Our target is the HTH bat-type domain-containing protein from Halobacteria.

Here is its sequence: MFGSTDAGVGRIYSVTPMPHAELTLTIPEEIWIGDVSRAYDDATFRILSALPGEDAGVGLAEITSDDLPAVLRDIENRESVTTLEILSHRDDSALVQFETSMPLLLFPVQGSGVPLEMPFTLSDGEAVWEISAPQERLSELGEQLEEFGISFSVDRIQQHLETEQVLTESQLELVQEAIDAGYYDTPRECSLTDLADRVGIAKSTCSETLHRAEEQILKQFVSDHPAR

And here is the starting nanobody, numbered sequentially along the chain: EVQLVESGGGLVQAGGSLGLSCSASGLTFPVLIMGWYRQAPGKQREFVARIPDFGKTNYADTVKGRFTISRDNAKNTVYLQMNSLKPEDTAVYYCSSLVSNMERYWGQGTLVTVSS

Backbone model:
Amino acid sequence: MFGSTDAGVGRIYSVTPMPHAELTLTIPEEIWIGDVSRAYDDATFRILSALPGEDAGVGLAEITSDDLPAVLRDIENRESVTTLEILSHRDDSALVQFETSMPLLLFPVQGSGVPLEMPFTLSDGEAVWEISAPQERLSELGEQLEEFGISFSVDRIQQHLETEQVLTESQLELVQEAIDAGYYDTPRECSLTDLADRVGIAKSTCSETLHRAEEQILKQFVSDHPAR
Amino acid sequence: EVQLVESGGGLVQAGGSLGLSCSASGLTFPVLIMGWYRQAPGKQREFVARIPDFGKTNYADTVKGRFTISRDNAKNTVYLQMNSLKPEDTAVYYCSSLVSNMERYWGQGTLVTVSS
């Protein structure tokens, strides 16, 4: 199940430079979510979804805090928070939908066109973002953040997220079956013979195909995470 | 029709001061960032200063400590106070506005001439 469409099976990617960047953004003062998260430094906002609206931004978030009622009350009293709906809650967390007249963090994403990974976490006035995009798009994001006066640091950059497949379709299918059957578990739940029988191939073919797949995966992993 | 109108340009002696202003009208979306750019004869337009609605004000290195940007959101107006002017500051100064639909608008420019 390899392919550019990922027909139910993921790909291990390598080769052409397409960075994956991890950024920490500092939310400016007077932006409600930054101010609330600083005021309640044990509060964690997990932003599950965020979309622009006509006159506002809409977000879906899971909020966790030891003082959740106080956090929610503070949010509700913020002038730039026009709507706060509690969708569910338990113990020290709540799922909320909110509308804000100042969805500041959405603007650099719109301006750069980067695909921001969700969910992302915001706490103590900082948001942690993960982005995979061509270098030109990442540079544009940085320019947009600077233009909006949003301070950020680059925590990590990896140069390996390409769409080229590391494994062939048959290799990936066999690896997935091996995982599902417990072949790679410790202790093993499936022998090589059992796996070969399960997928209907000769044991030697199964062994060789797994070895080639393991070679590609391991060499790619080490290349992306060099010991020194 | 969106219009940005600069005012305050003119001739000034080196070491002098000049204040620019720019008013935006006809906007249908909230203004997120206002700023100033300049273009000297034969050169590319360059950034001078910007002031976002929220976040840090930024200046080009060549003007830091001499220029101050400020804005009045109620009037959709941005100001640039230019002190300790140098002949190198001679340029057409352009006002810029970025609005919430991510469109950028420009003024027609105002000429600042700093004589030695």

The structures and binding effects we discuss are all computed, and none has been measured.

We begin with P52L, in the binder's CDR2, and predicted affinity increases. Proline and leucine both rest against the target's F148, but the longer, more flexible leucine plausibly fits that ring better. Nearby, binder F54 trades target E30 and M102 for L104, and binder K56 loses a backbone hydrogen bond to target G149. This mutant becomes the current lead.

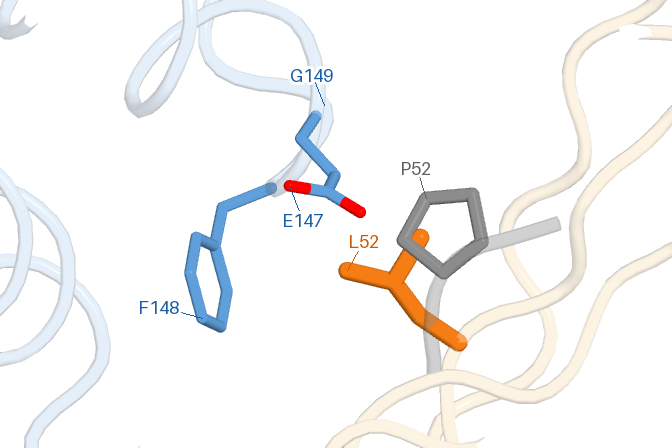
P52L is shown beside target E147, F148 and G149, with the old side chain gray, the new one orange and the target's residues blue. Dashes in these pictures mark polar contacts in a single prediction; a bond that most other predictions lack is treated as absent in the text.

On that background come P30R in CDR1, D53T in CDR2 and L98K in CDR3, and the mutant ranks better. Where proline had no stable partner, R30 hydrogen-bonds to the backbone of target S101. K98 keeps leucine's contact with target F148, and adds a salt bridge to E147 and a hydrogen bond to Q144. Lysine, a hydrocarbon stem with a charged tip, seems suited to a spot where a ring adjoins an acid. Position 53 still only grazes target M102. We cannot divide the credit, and all three replacements carry forward.

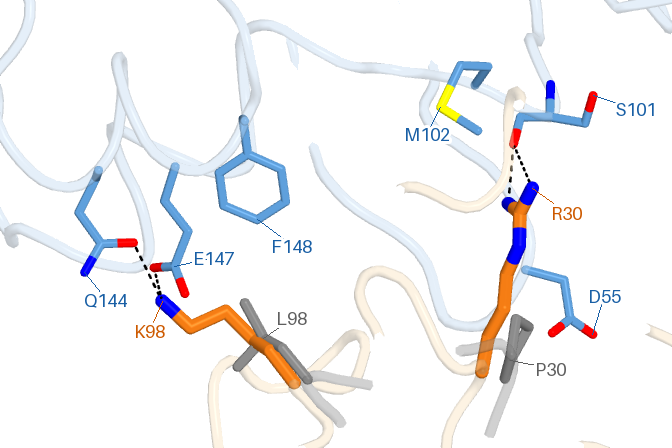
L98K and P30R appear with target D55, S101, M102, Q144, E147 and F148.

With L52I, predicted affinity is essentially unchanged. Isoleucine lies against target F148 as leucine does, suggesting that either branched hydrocarbon serves. Binder T53 and F54 pick up contacts with target M102 and E30, respectively, while binder K98 stops packing against E147. We keep leucine.

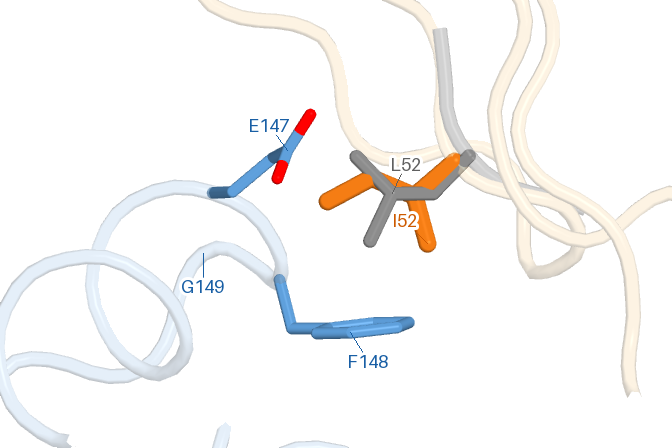
Here is L52I next to target E147, F148 and G149.

Next is T53E, which ranks better. Threonine only brushes the target's M102, whereas glutamate settles against it. Methionine has no charge to pair with, so the longer reach may be what helps. E53 joins the current lead.

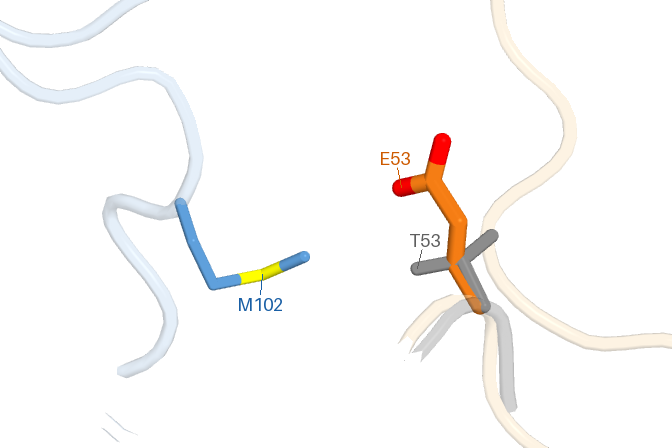
T53E is drawn with target M102.

Now take its neighbor, with F54L: predicted affinity decreases sharply. Phenylalanine spans a hydrophobic patch made of target P28, I31, M102 and L104, and leucine reaches only M102. Binder K56 also loses its packing against target P28 and G149, though it gains a hydrogen bond to the G149 backbone. The patch apparently needs the breadth of a ring, so F54 stays.

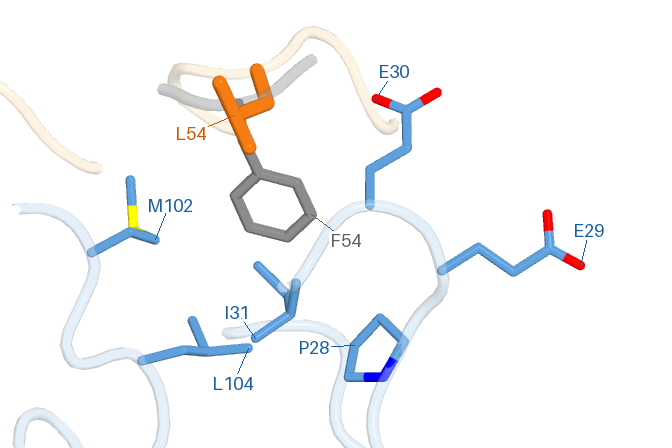
F54L is seen among target P28, E29, E30, I31, M102 and L104.

Combining L32Y, L52A and K56R gives a mutant that ranks far worse. In the current lead, L32 touches target F107 and F148, L52 touches F148, and K56 lies along P28 and G149. The mutant cannot be placed reliably on the target, so disturbed packing around F148 is only a guess. None of these replacements is kept.

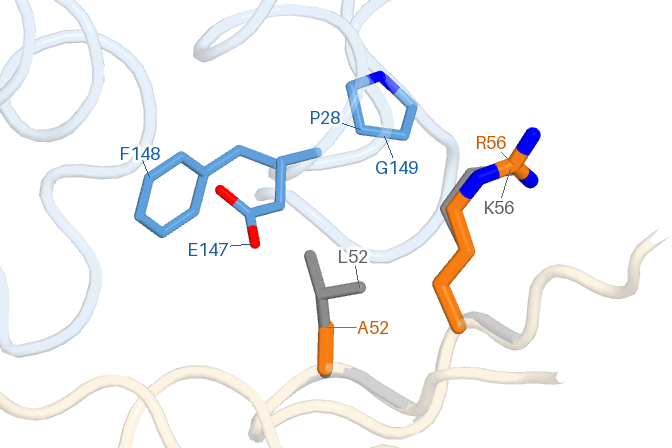
K56R and L52A are laid onto the earlier design's pose, near target P28, E147, F148 and G149.

When we pair N58I in CDR2 with V99T in CDR3, predicted affinity increases. N58 has no lasting contact at this stage, and isoleucine merely skims target E146, E147 and G149. Position 99 has no stable partner before or after. The contacts do not explain the gain, but both replacements enter the current lead.

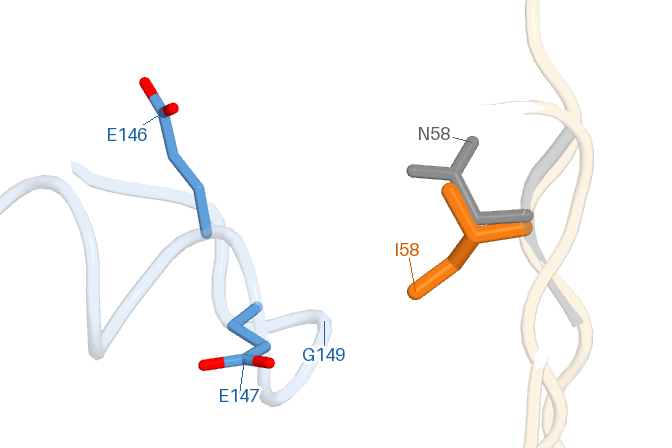
N58I is pictured with target E146, E147 and G149.

The mutant carrying E53Q, F54H and K98Y ranks far worse. It makes the ring at 54 smaller and more polar, removes the charge that pairs with target E147, and alters the residue lying on target M102. No dependable pose emerges, so we cannot say which replacement matters most. The current lead stands.

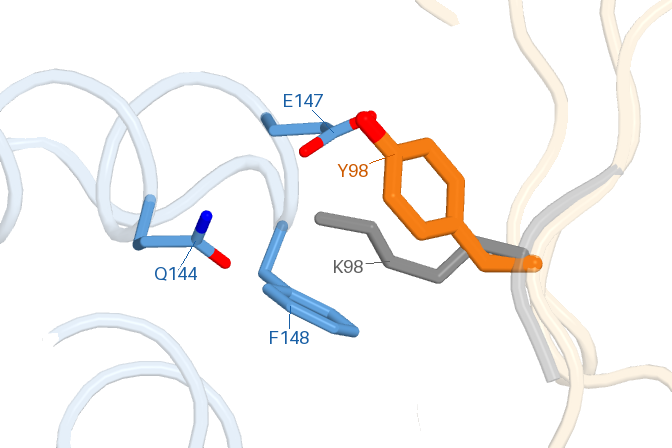
K98Y is overlaid on the earlier design's pose, with target Q144, E147 and F148.

What about L32V, F54I and K98W together? Predicted affinity decreases, and the binder shifts on the target. V32 loses target F107 and F148, while I54 leaves the hydrophobic patch for E30. W98 lies against target F107, Q110, G111 and F148, but lacks lysine's polar bonds. Binder R30 swaps its hydrogen bonds to the backbone of target D55 and S101 for a salt bridge with E79. The new contacts seem not to repay the losses, and we set this mutant aside.

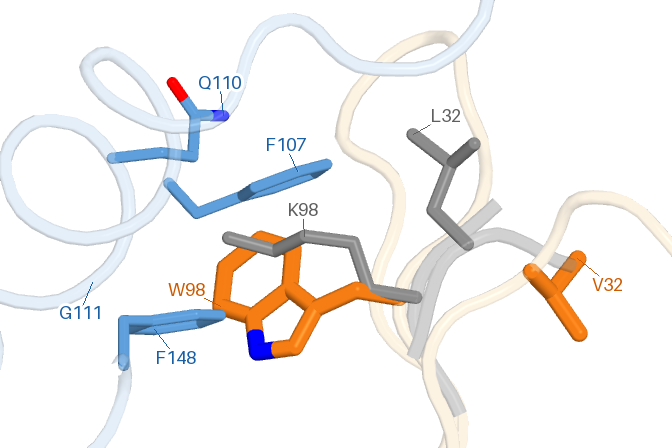
K98W and L32V are shown with target F107, Q110, G111 and F148, the old binder laid onto the new pose.

K56G, on its own, ranks worse. Lysine rests against target P28 and G149, and glycine holds neither. The lost packing is a likely cause, though glycine may also loosen CDR2. We retain K56.

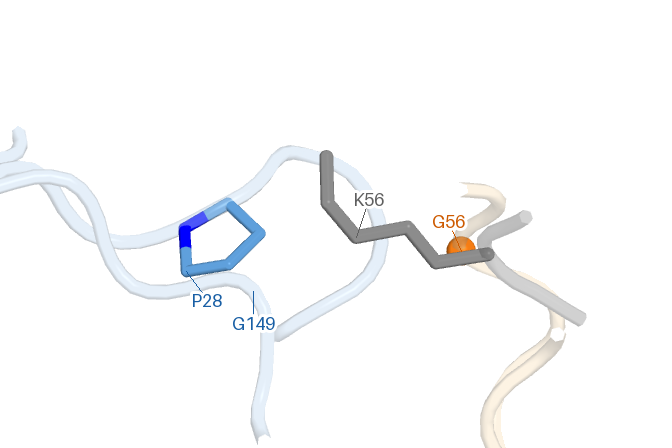
This view shows K56G beside target P28 and G149.

With L52G, I58T and S100N, predicted affinity decreases steeply. I58 and S100 touch the target only lightly in the current lead, the latter at Q110, whereas L52 sits against F148. That makes the missing leucine a reasonable suspect, but the mutant's pose is too uncertain to tell. We keep none of the three.

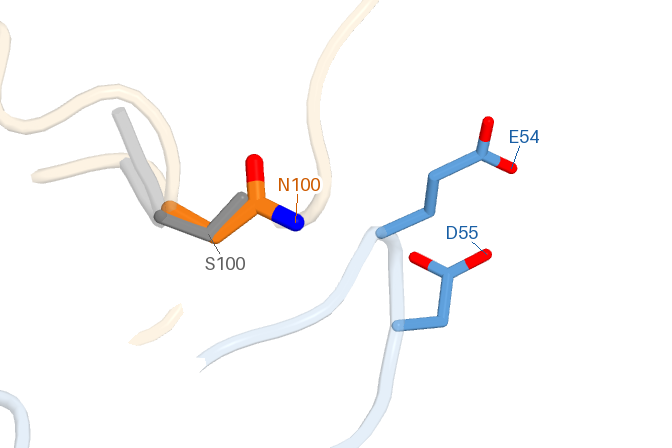
S100N is placed on the earlier design's pose, near target E54 and D55.

Now consider I33Y, R50A and E53F, which together rank far worse. F53 reaches target L104 and F107 as well as M102. However, Y33 loses isoleucine's contact with target F148, and A50 loses arginine's with E147. The binder's K98 also stops packing against E147, and its own M102 leaves F148. Extra contact in one place apparently cannot offset a looser hold on E147 and F148, and the current lead remains.

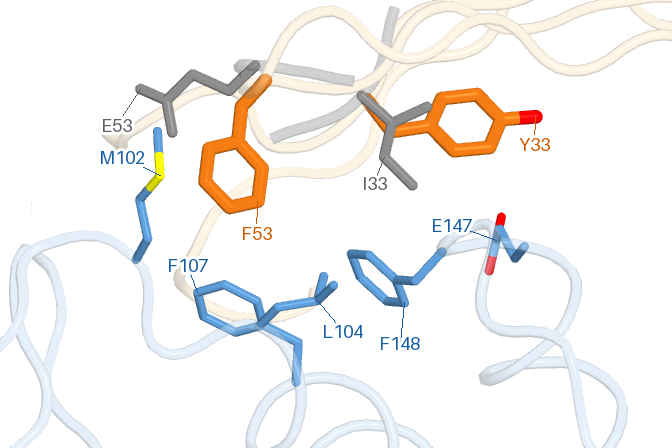
E53F and I33Y appear alongside target M102, L104, F107, E147 and F148.

Back at position 52, L52Q brings a large decrease in predicted affinity. Glutamine still touches target F148, and even adds a hydrogen bond to the backbone of E147. Since leucine and isoleucine perform alike here, we can infer that the site prefers hydrocarbon: stripping water from an amide may cost more than the new bond returns. Leucine stays.

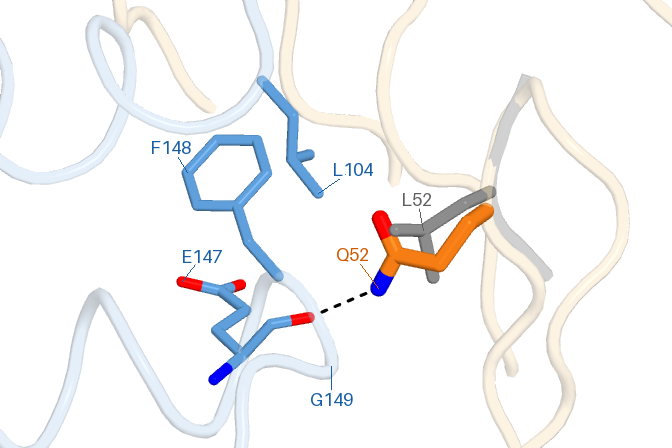
L52Q is drawn among target L104, E147, F148 and G149.

In CDR1, the R30G mutant ranks worse. Arginine hydrogen-bonds to the backbone of target D55 and S101, and glycine has no side chain to reach those loops. This single replacement suggests that R30 contributes in its own right, and we keep it.

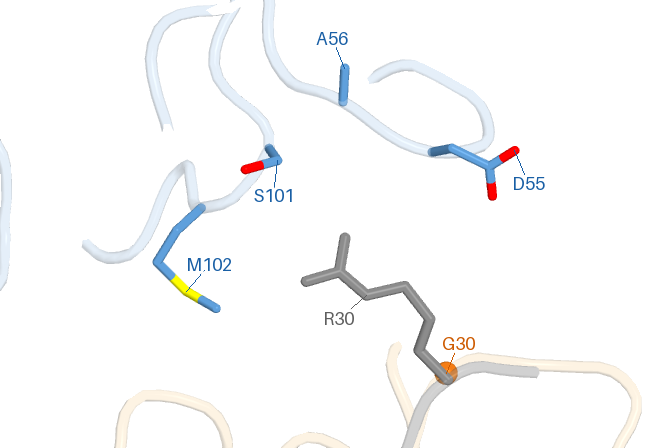
Here we see R30G with target D55, A56, S101 and M102.

For R50N with L52A, predicted affinity decreases. Arginine lies against target E147, which asparagine scarcely reaches, and alanine gives up leucine's contact with F148. Both side chains are probably too short, though their effects cannot be separated. Neither is adopted.

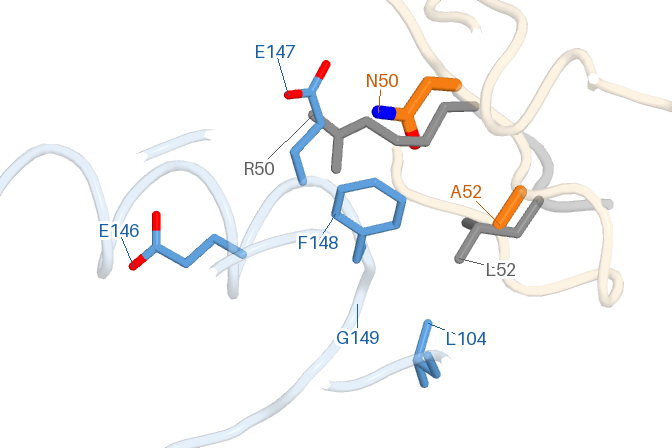
R50N and L52A are pictured with target L104, E146, E147, F148 and G149.

Put L32A together with R104N in CDR3, and the mutant ranks far worse. Alanine loses target F107 and F148, while asparagine forfeits the salt bridge to E147 and just brushes Q110. The binder moves, its R30 turning to target E79 and its I33 leaving E147 for target M102. Either loss could unsettle the pose, and both replacements are dropped.

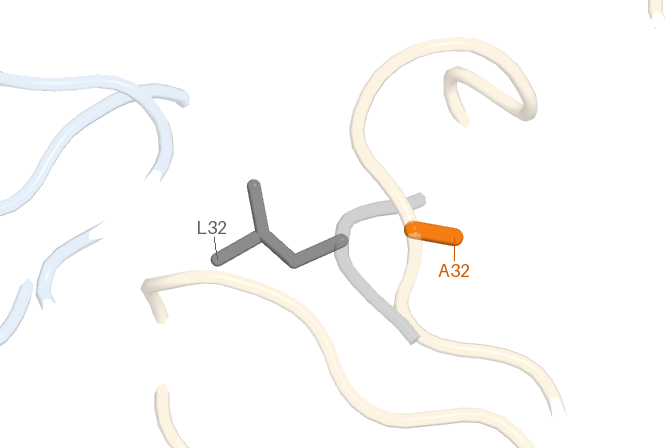
L32A is shown with the old binder laid onto the new pose and no target residue near enough to draw.

With L32F, predicted affinity decreases. Phenylalanine meets target F107 and F148 just as leucine does, so the contacts alone give no explanation. Perhaps the rigid ring fits less comfortably against those two aromatic residues. L32 remains.

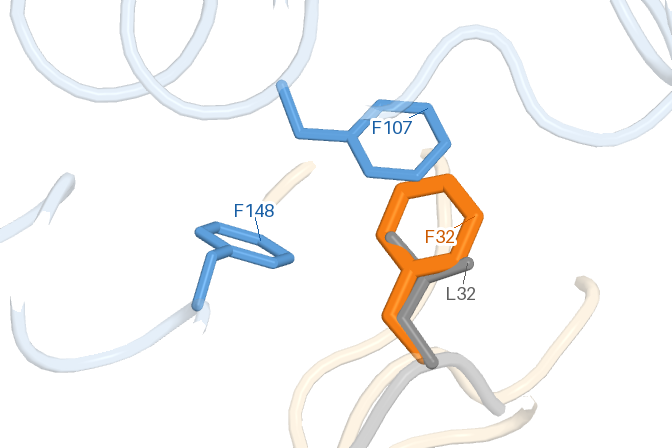
L32F appears next to target F107 and F148.

The best design overall is therefore the current lead, carrying P30R, P52L, D53E, N58I, L98K and V99T. It ranks far better than the starting nanobody, and its interface is predicted with confidence.

Here is its sequence: EVQLVESGGGLVQAGGSLGLSCSASGLTFRVLIMGWYRQAPGKQREFVARILEFGKTIYADTVKGRFTISRDNAKNTVYLQMNSLKPEDTAVYYCSSKTSNMERYWGQGTLVTVSS

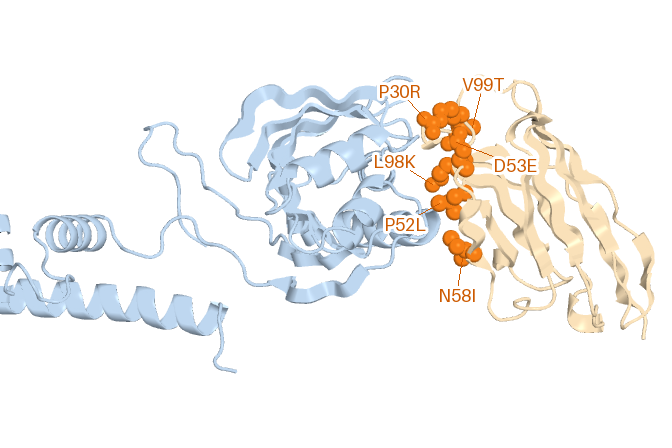
The whole final complex shows the target in pale blue, the binder in pale orange and the side chains that differ from the start as orange spheres.

So what does this target want? The predictions favor nonpolar, nonaromatic side chains around its F148, supplied by binder L32, I33, L52 and M102, with L32 and M102 also covering target F107. Isoleucine does about as well at 52. Beside that cluster, they favor long, positive side chains at target E147: binder K98 and R104 form salt bridges, and R50 rests against it. They also favor phenylalanine at 54 for the target's P28, I31, M102 and L104 patch, flanked by binder E53 and K56, and arginine at 30 to reach the target's backbone.

The predictions disfavor glutamine at 52, leucine at 54, phenylalanine at 32 and glycine at 30 or 56, along with combinations that shorten the side chains around target E147 and F148. An added hydrogen bond or a bigger ring does not by itself increase predicted affinity, so match each side chain's shape and polarity to the surface it meets.